# Substitutions in a minibinder against a Mesorhizobium WD40 domain

The target is a Mesorhizobium protein annotated as containing an anaphase-promoting complex subunit 4 WD40 domain.

Target sequence: MAAPTSSPGFHRPVRTVCWSQPANALFASGAFRIAGWSMTAPPFDGETSGALETGRAGLVLVEAVAAHPEKRLIAAGYANGRITIAQIGARDELLVRPLGSAVTALAWSGDGRHLAMGSVDGTAAIVTFPAQMFK

Starting binder, 63 residues: MIILKRKYKDGGYEVKIGNNKSFRISKESESPDGSILRYKVIDLDTKEVFYMVETIYKIKKEN

Here is the predicted structure of the unmutated complex.
Amino acid sequence: MAAPTSSPGFHRPVRTVCWSQPANALFASGAFRIAGWSMTAPPFDGETSGALETGRAGLVLVEAVAAHPEKRLIAAGYANGRITIAQIGARDELLVRPLGSAVTALAWSGDGRHLAMGSVDGTAAIVTFPAQMFK
Amino acid sequence: MIILKRKYKDGGYEVKIGNNKSFRISKESESPDGSILRYKVIDLDTKEVFYMVETIYKIKKEN
């Protein structure tokens, strides 16, 4: 599996990457939006084909990304502490956590029920979602 | 599709998740030290009620 090369919109080094098995796609932090690429048409020819519009572009850097293990969902954590979940290929987002300490880490549990998050202020949190919410 | 449709006066949100599933999410309670937050999630089609729980861990402060 090829790692992404540098891409348009990145303003600092990529700090996290994740793979979405359901979407056959790679996602990365470091831009002002969730950056994703479908491996159905990978960018091996110097083209940016396969780029996925996921979530919204804004003025705050994405610091962490995590792909849901079974659904076409990406969690994103921002420099201003926001944590959102976006459906891959869609612009709309669920706000999971509002403003706060910058997000440093995100991870889904293997069953997709729990989202773990870490922040610059040294806090960590786990959100447990009802299974029915993502059907 | 996840869509933030509406913010209510009580701080709750209406969201759309997946194909035409809409939920209302609102904070219901928190533990005295703020480490456990419970959110009520209402399926707006079936009126079924679910819960989302956030558990917060803090590293002890150092001087």

The site includes an exposed strand edge, target A124 to T128, which pairs with the binder's fourth strand through backbone hydrogen bonds. Other binder side chains lie against target I85, L94 and the tail around M133. All structures and effects of substitutions here come from computer prediction, not measurement. The starting design is the first running best.

## I2T, R24Y and E54I

Binder I2 rests on target I85 and L94, R24 has no steady contact, and E54 lies against target V127. Predicted affinity is about the same. I54 keeps V127, while the smaller, more polar T2 only grazes target D92, so gains and losses may cancel.

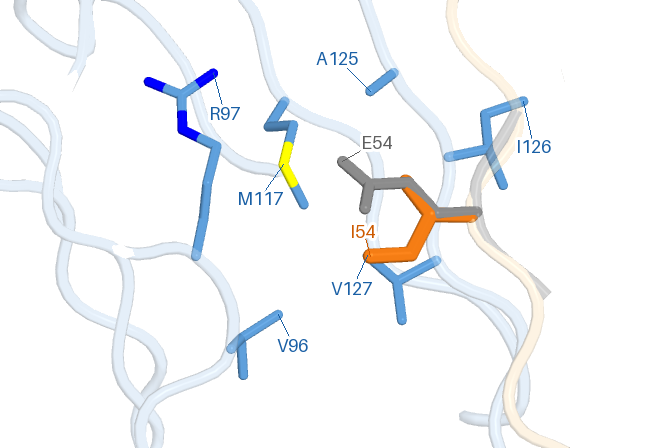
E54I near target V96 and V127, with the old side chain gray, the new one orange and target residues blue. The close-ups each come from a single predicted structure, whose polar contacts are dashed; the description keeps to bonds found in a majority of the models.

## G18D, F50L and V53Y

Binder G18 brushes target Q87, F50 sits on target P130 and Q132, and V53 hydrogen-bonds to target T128. The mutant shows no real change in predicted affinity. All these contacts persist; the T128 bond joins backbones, which probably explains its indifference to the side chain.

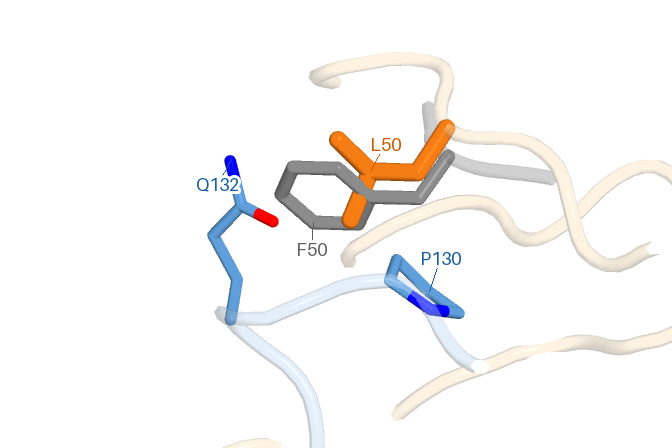
F50L beside target P130 and Q132.

## I2T and F50Y

Binder I2 covers target I85 and L94, and F50 meets target P130 and Q132. Predicted affinity holds level. Y50 keeps the same partners. T2 loses its hydrophobic ones, but binder I3 now reaches target L94, perhaps compensating.

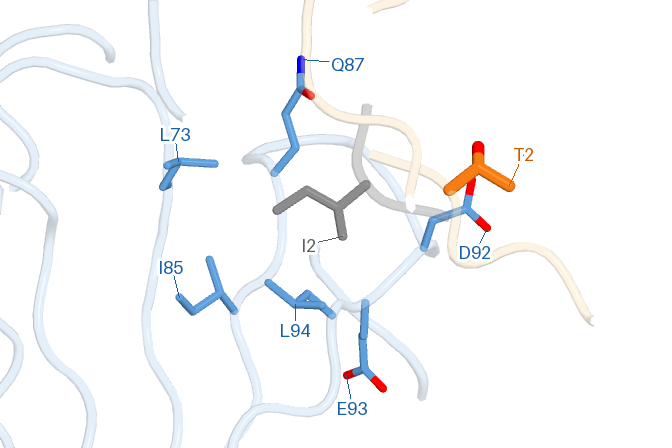
I2T near target I85, D92 and L94.

## I3R, K58T and I59N

Binder I3 touches target D92, K58 lies along target T123, and I59 shares a backbone hydrogen bond with target G122. Little happens to predicted affinity. R3 finds no steady partner, and T58 and N59 only skim the target, suggesting that these loop contacts contribute little here.

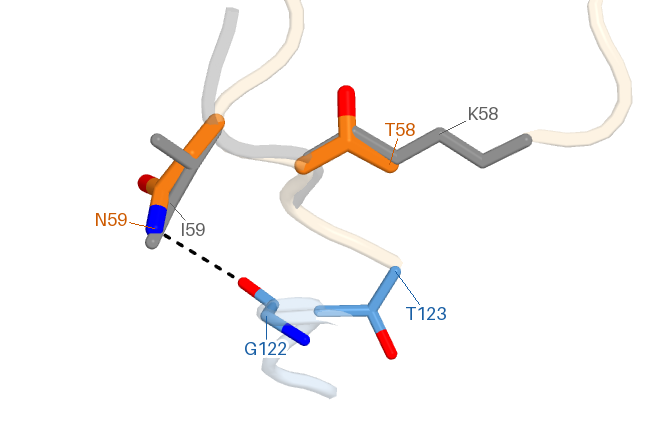
I59N and K58T beside target G122 and T123.

## F23W and E54L

Binder F23 leans on target M133, and E54 on target V127. This pair leaves predicted affinity essentially unchanged. W23 adds target Q132, and L54 adds target R97 and M117. Touching more residues does not guarantee a better design.

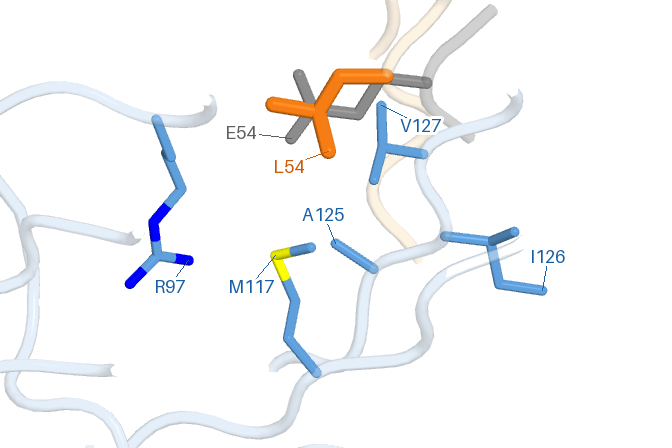
E54L among target R97, M117 and V127.

## I56R and K58M

Binder I56 lightly touches target T123 to A125, and K58 rests against T123. Predicted affinity stays where it was. R56 remains marginal and M58 keeps T123, plausibly because methionine resembles lysine's hydrocarbon stem.

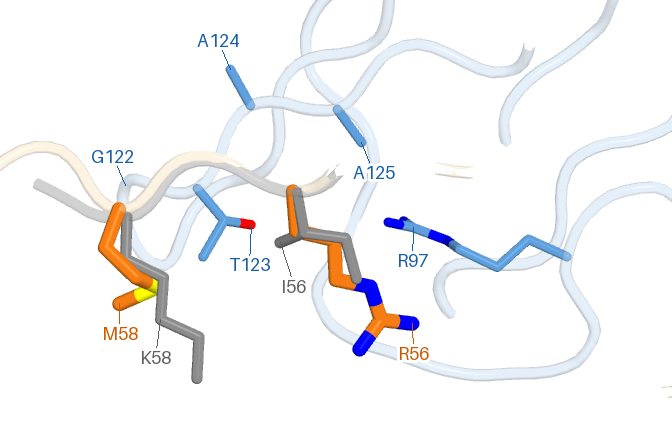
I56R and K58M near target T123, A124 and A125.

## I2F and V53Y

Binder I2 contacts target I85 and L94, while V53 pairs with the backbone of target T128. The predicted affinity is comparable to the running best's. Y53 preserves the pairing, and F2 spreads onto target L73, A86, D92 and E93. Binder M1 and I3 lose contacts, which may offset this.

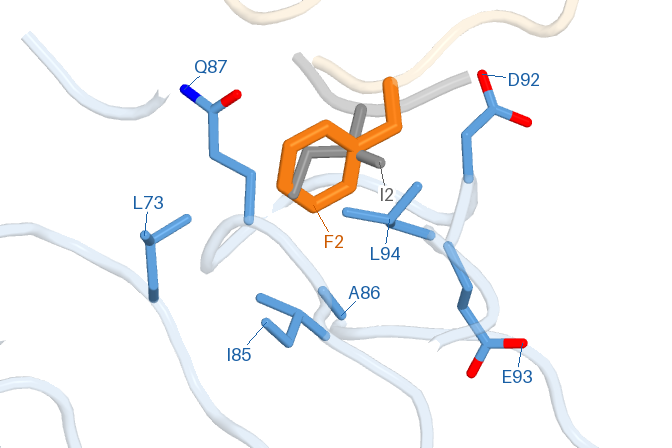
I2F among target L73, I85 and L94.

## V15E and K58E

Binder V15 sits against target L94, and K58 against target T123. Predicted affinity is lower, and the mutant is dropped. The complex cannot be placed reliably, so its contacts are unknown. A carboxylate against leucine, near acidic target D92 and E93, is a plausible cause, but K58E may share the blame.

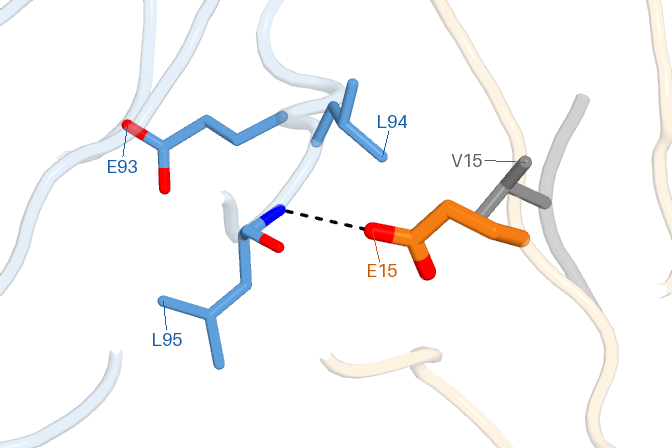
V15E near target E93, L94 and L95.

## I2T and E54I

Binder I2 lies on target I85 and L94, and E54 on target V127. Predicted affinity is higher, and this mutant becomes the running best. T2 merely grazes target D92, but I54 spans target V96 and V127, and binder I25 reaches target L94. A branched hydrocarbon probably suits these valines better than a charge does. The first mutant differed only by R24Y, however, and contacts do not explain why that noncontacting position matters.

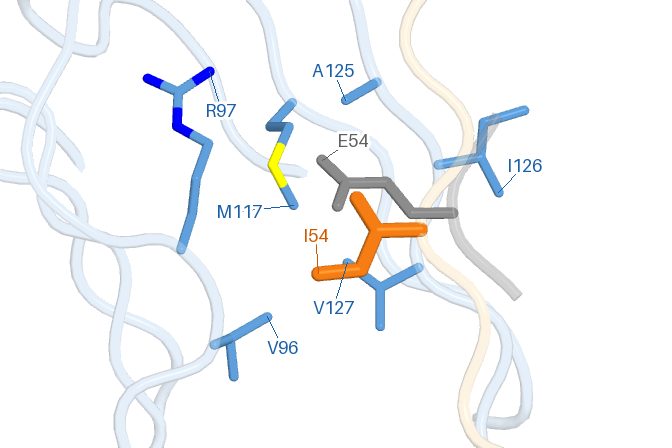
E54I beside target V96 and V127.

## I3E, F50Y and I59P

In the running best, binder I3 contacts target D92, and F50 covers target P130 and Q132. Binder I59 hydrogen-bonds to target G122 and touches T123 and A124. Together the substitutions give higher predicted affinity, and all are carried forward.

E3 has no steady contact, Y50 keeps its partners, and P59 rests on G122 without the hydrogen bond, which proline cannot donate. Elsewhere, binder Y13 now bonds to the backbone of target L95, the backbone of binder K16 bonds to target D92, and binder V15 meets target L94. The gain may come from this reseating of the first strand.

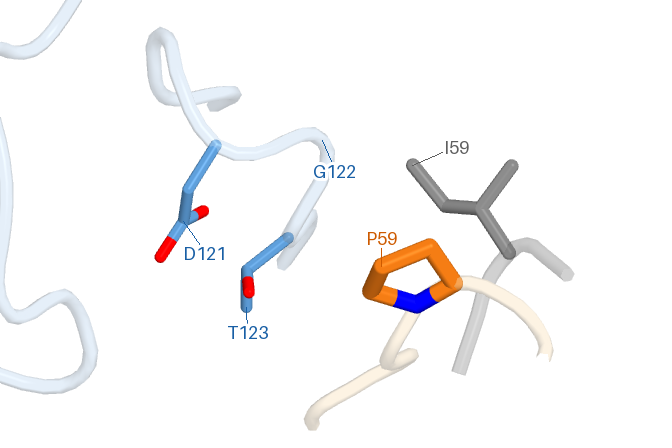
I59P near target G122 and T123, with the old binder laid onto the new pose.

## E3R, I17M and V53L

Binder E3 has no steady partner, I17 nestles among target L73, I85 and F134, and V53 pairs with target T128. Predicted affinity hardly moves. R3 stays free, L53 keeps the backbone bond, and M17 retains only F134, so some looseness here appears tolerable.

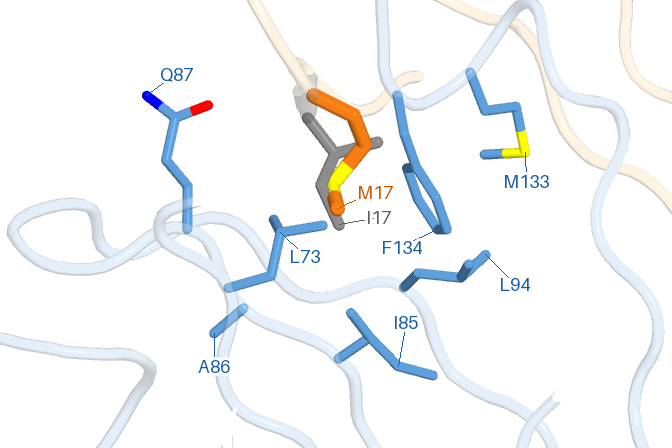
I17M near target L73, I85 and F134.

## F23W and Y57F

Binder F23 touches target M133; Y57 pairs with the backbone of target A124 and lies over A124 and I126. With higher predicted affinity, this mutant becomes the running best. Both new rings keep the same partners, while binder I17 gains target A86 and binder V41 gains target P130. Shedding a hydroxyl may suit the nonpolar surface under position 57, but neither substitution is tested alone.

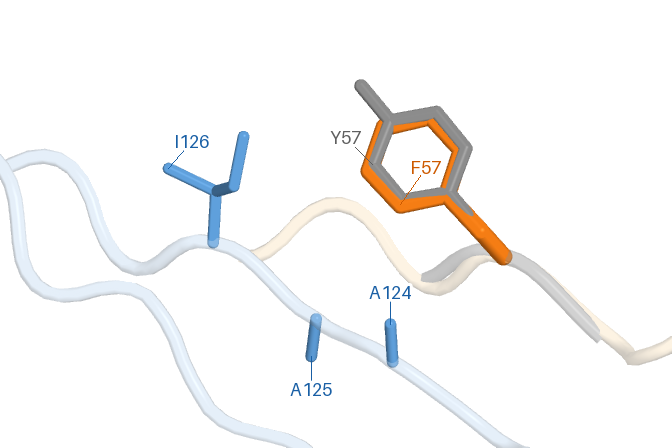
Y57F beside target A124 and I126.

## K58R and E62N

Neither binder K58 nor E62 now has a steady target contact. Predicted affinity is similar. R58 just brushes target T123 and N62 stays free, as fits peripheral positions.

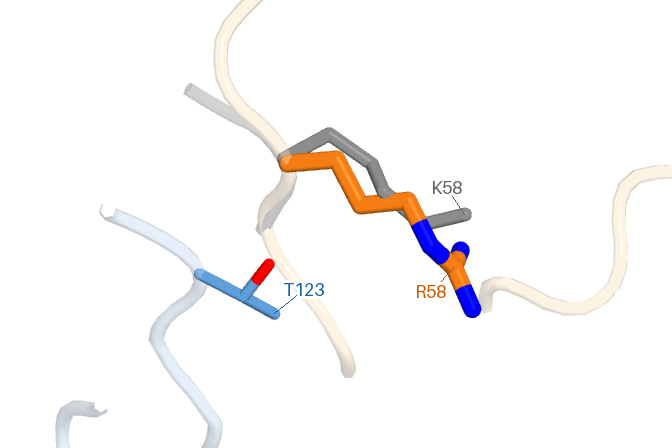
K58R beside target T123.

## Y13V and V41L

Binder Y13 hydrogen-bonds to the backbone of target L95, and V41 touches target P130 and M133. The result is lower predicted affinity, and neither substitution is kept. V13 has no hydroxyl and loses contact, while L41 retains only M133. Either loss could be responsible.

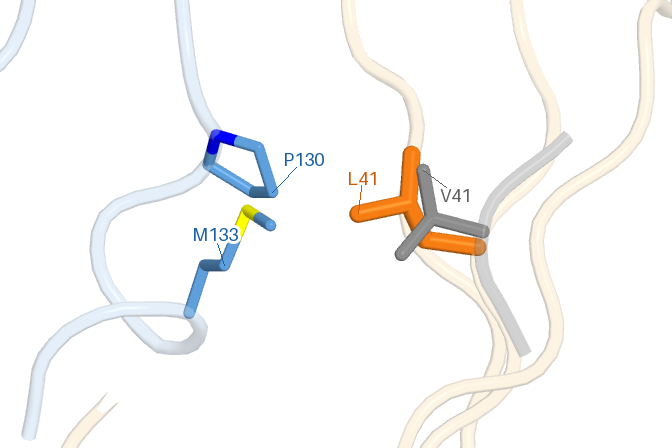
V41L near target P130 and M133.

## K5A, E14Q and T55V

Binder K5 forms a salt bridge with target D92 and bonds to the backbone of target E93. Binder E14 grazes D92, and T55 pairs with target I126. There is no appreciable shift in predicted affinity. A5 and Q14 lose contact, while V55 keeps the backbone bond. The salt bridge seems dispensable, though a new bond from binder N19 to the backbone of target K135 may compensate.

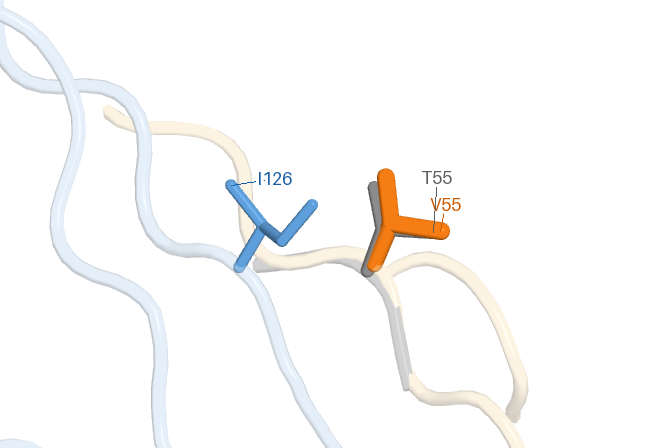
T55V beside target I126.

## I17F, W23Y and M52I

Binder I17 contacts target L73, I85, A86 and F134; W23 meets target M133; and M52 reaches target V96, V127 and F129. Predicted affinity comes out lower, so the running best stands. F17 adds target L94 and Y23 bonds to the backbone of M133, but I52 trades both valines for M133. Binder V15 and K16 also lose target D92. The shorter side chain at 52, or crowding at 17, may be the cost.

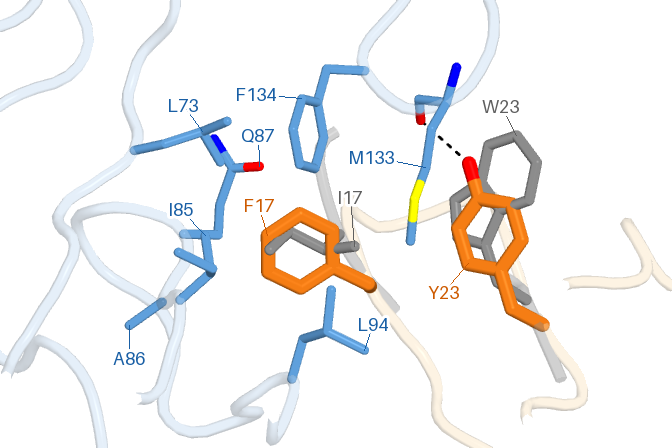
I17F and W23Y near target I85, L94, M133 and F134.

## Y50F, F57Y and P59I

These substitutions restore starting residues. Binder Y50 touches target P130 and Q132, F57 covers target A124 and I126, and P59 meets target G122 and T123. The mutant has lower predicted affinity and is set aside. Both rings keep their partners, and I59 regains the G122 hydrogen bond but loses T123. Binder V41, M52 and I54 lose target P130, V96 and P98 respectively, suggesting looser packing overall.

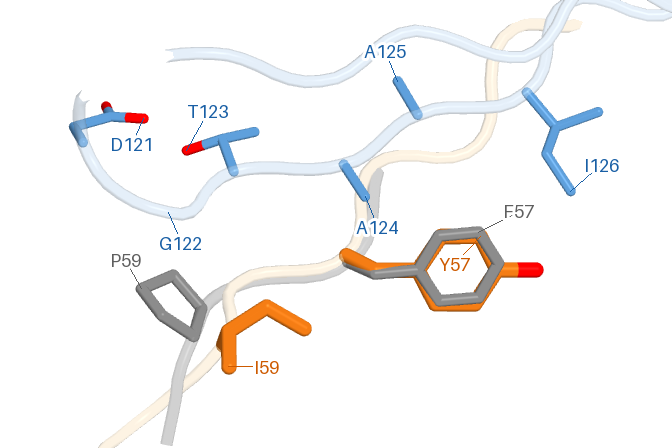
F57Y and P59I along target G122 to I126.

## The final design

The overall best is the mutant that added F23W and Y57F, and it also carries I2T, I3E, F50Y, E54I and I59P. Its predicted affinity is far higher than the starting design's, and its interface is modelled with confidence.

Final sequence: MTELKRKYKDGGYEVKIGNNKSWRISKESESPDGSILRYKVIDLDTKEVYYMVITIFKPKKEN

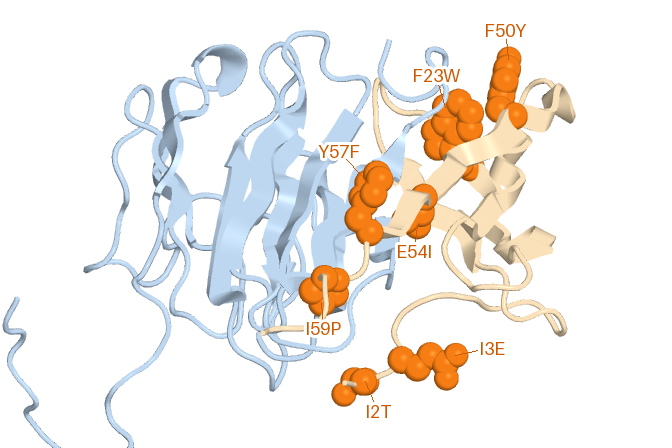
The final complex, with the target pale blue, the binder pale orange and side chains that differ from the start as orange spheres.

## What this target wants

The predictions favor a strand that pairs binder positions 53, 55 and 57 with target T128, I126 and A124. The bonds use backbone atoms, and side chains at 53 and 55 can vary.

Around this strand they favor hydrophobic packing: binder M52 and I54 over target V96 and V127, V15 and I25 on target L94, and I17 among target L73, I85 and F134. Binder W23, V41 and Y50 cover the target's tail from P130 to M133, while F57 and P59 cover the strand's other end. Binder Y13 supplies a hydroxyl for the backbone of target L95.

The combinations to avoid are those with lower predicted affinity: glutamates at 15 and 58, Y13V with V41L, I17F with W23Y and M52I, and the joint reversal of 50, 57 and 59. Because substitutions come in groups, the share of any single residue remains uncertain.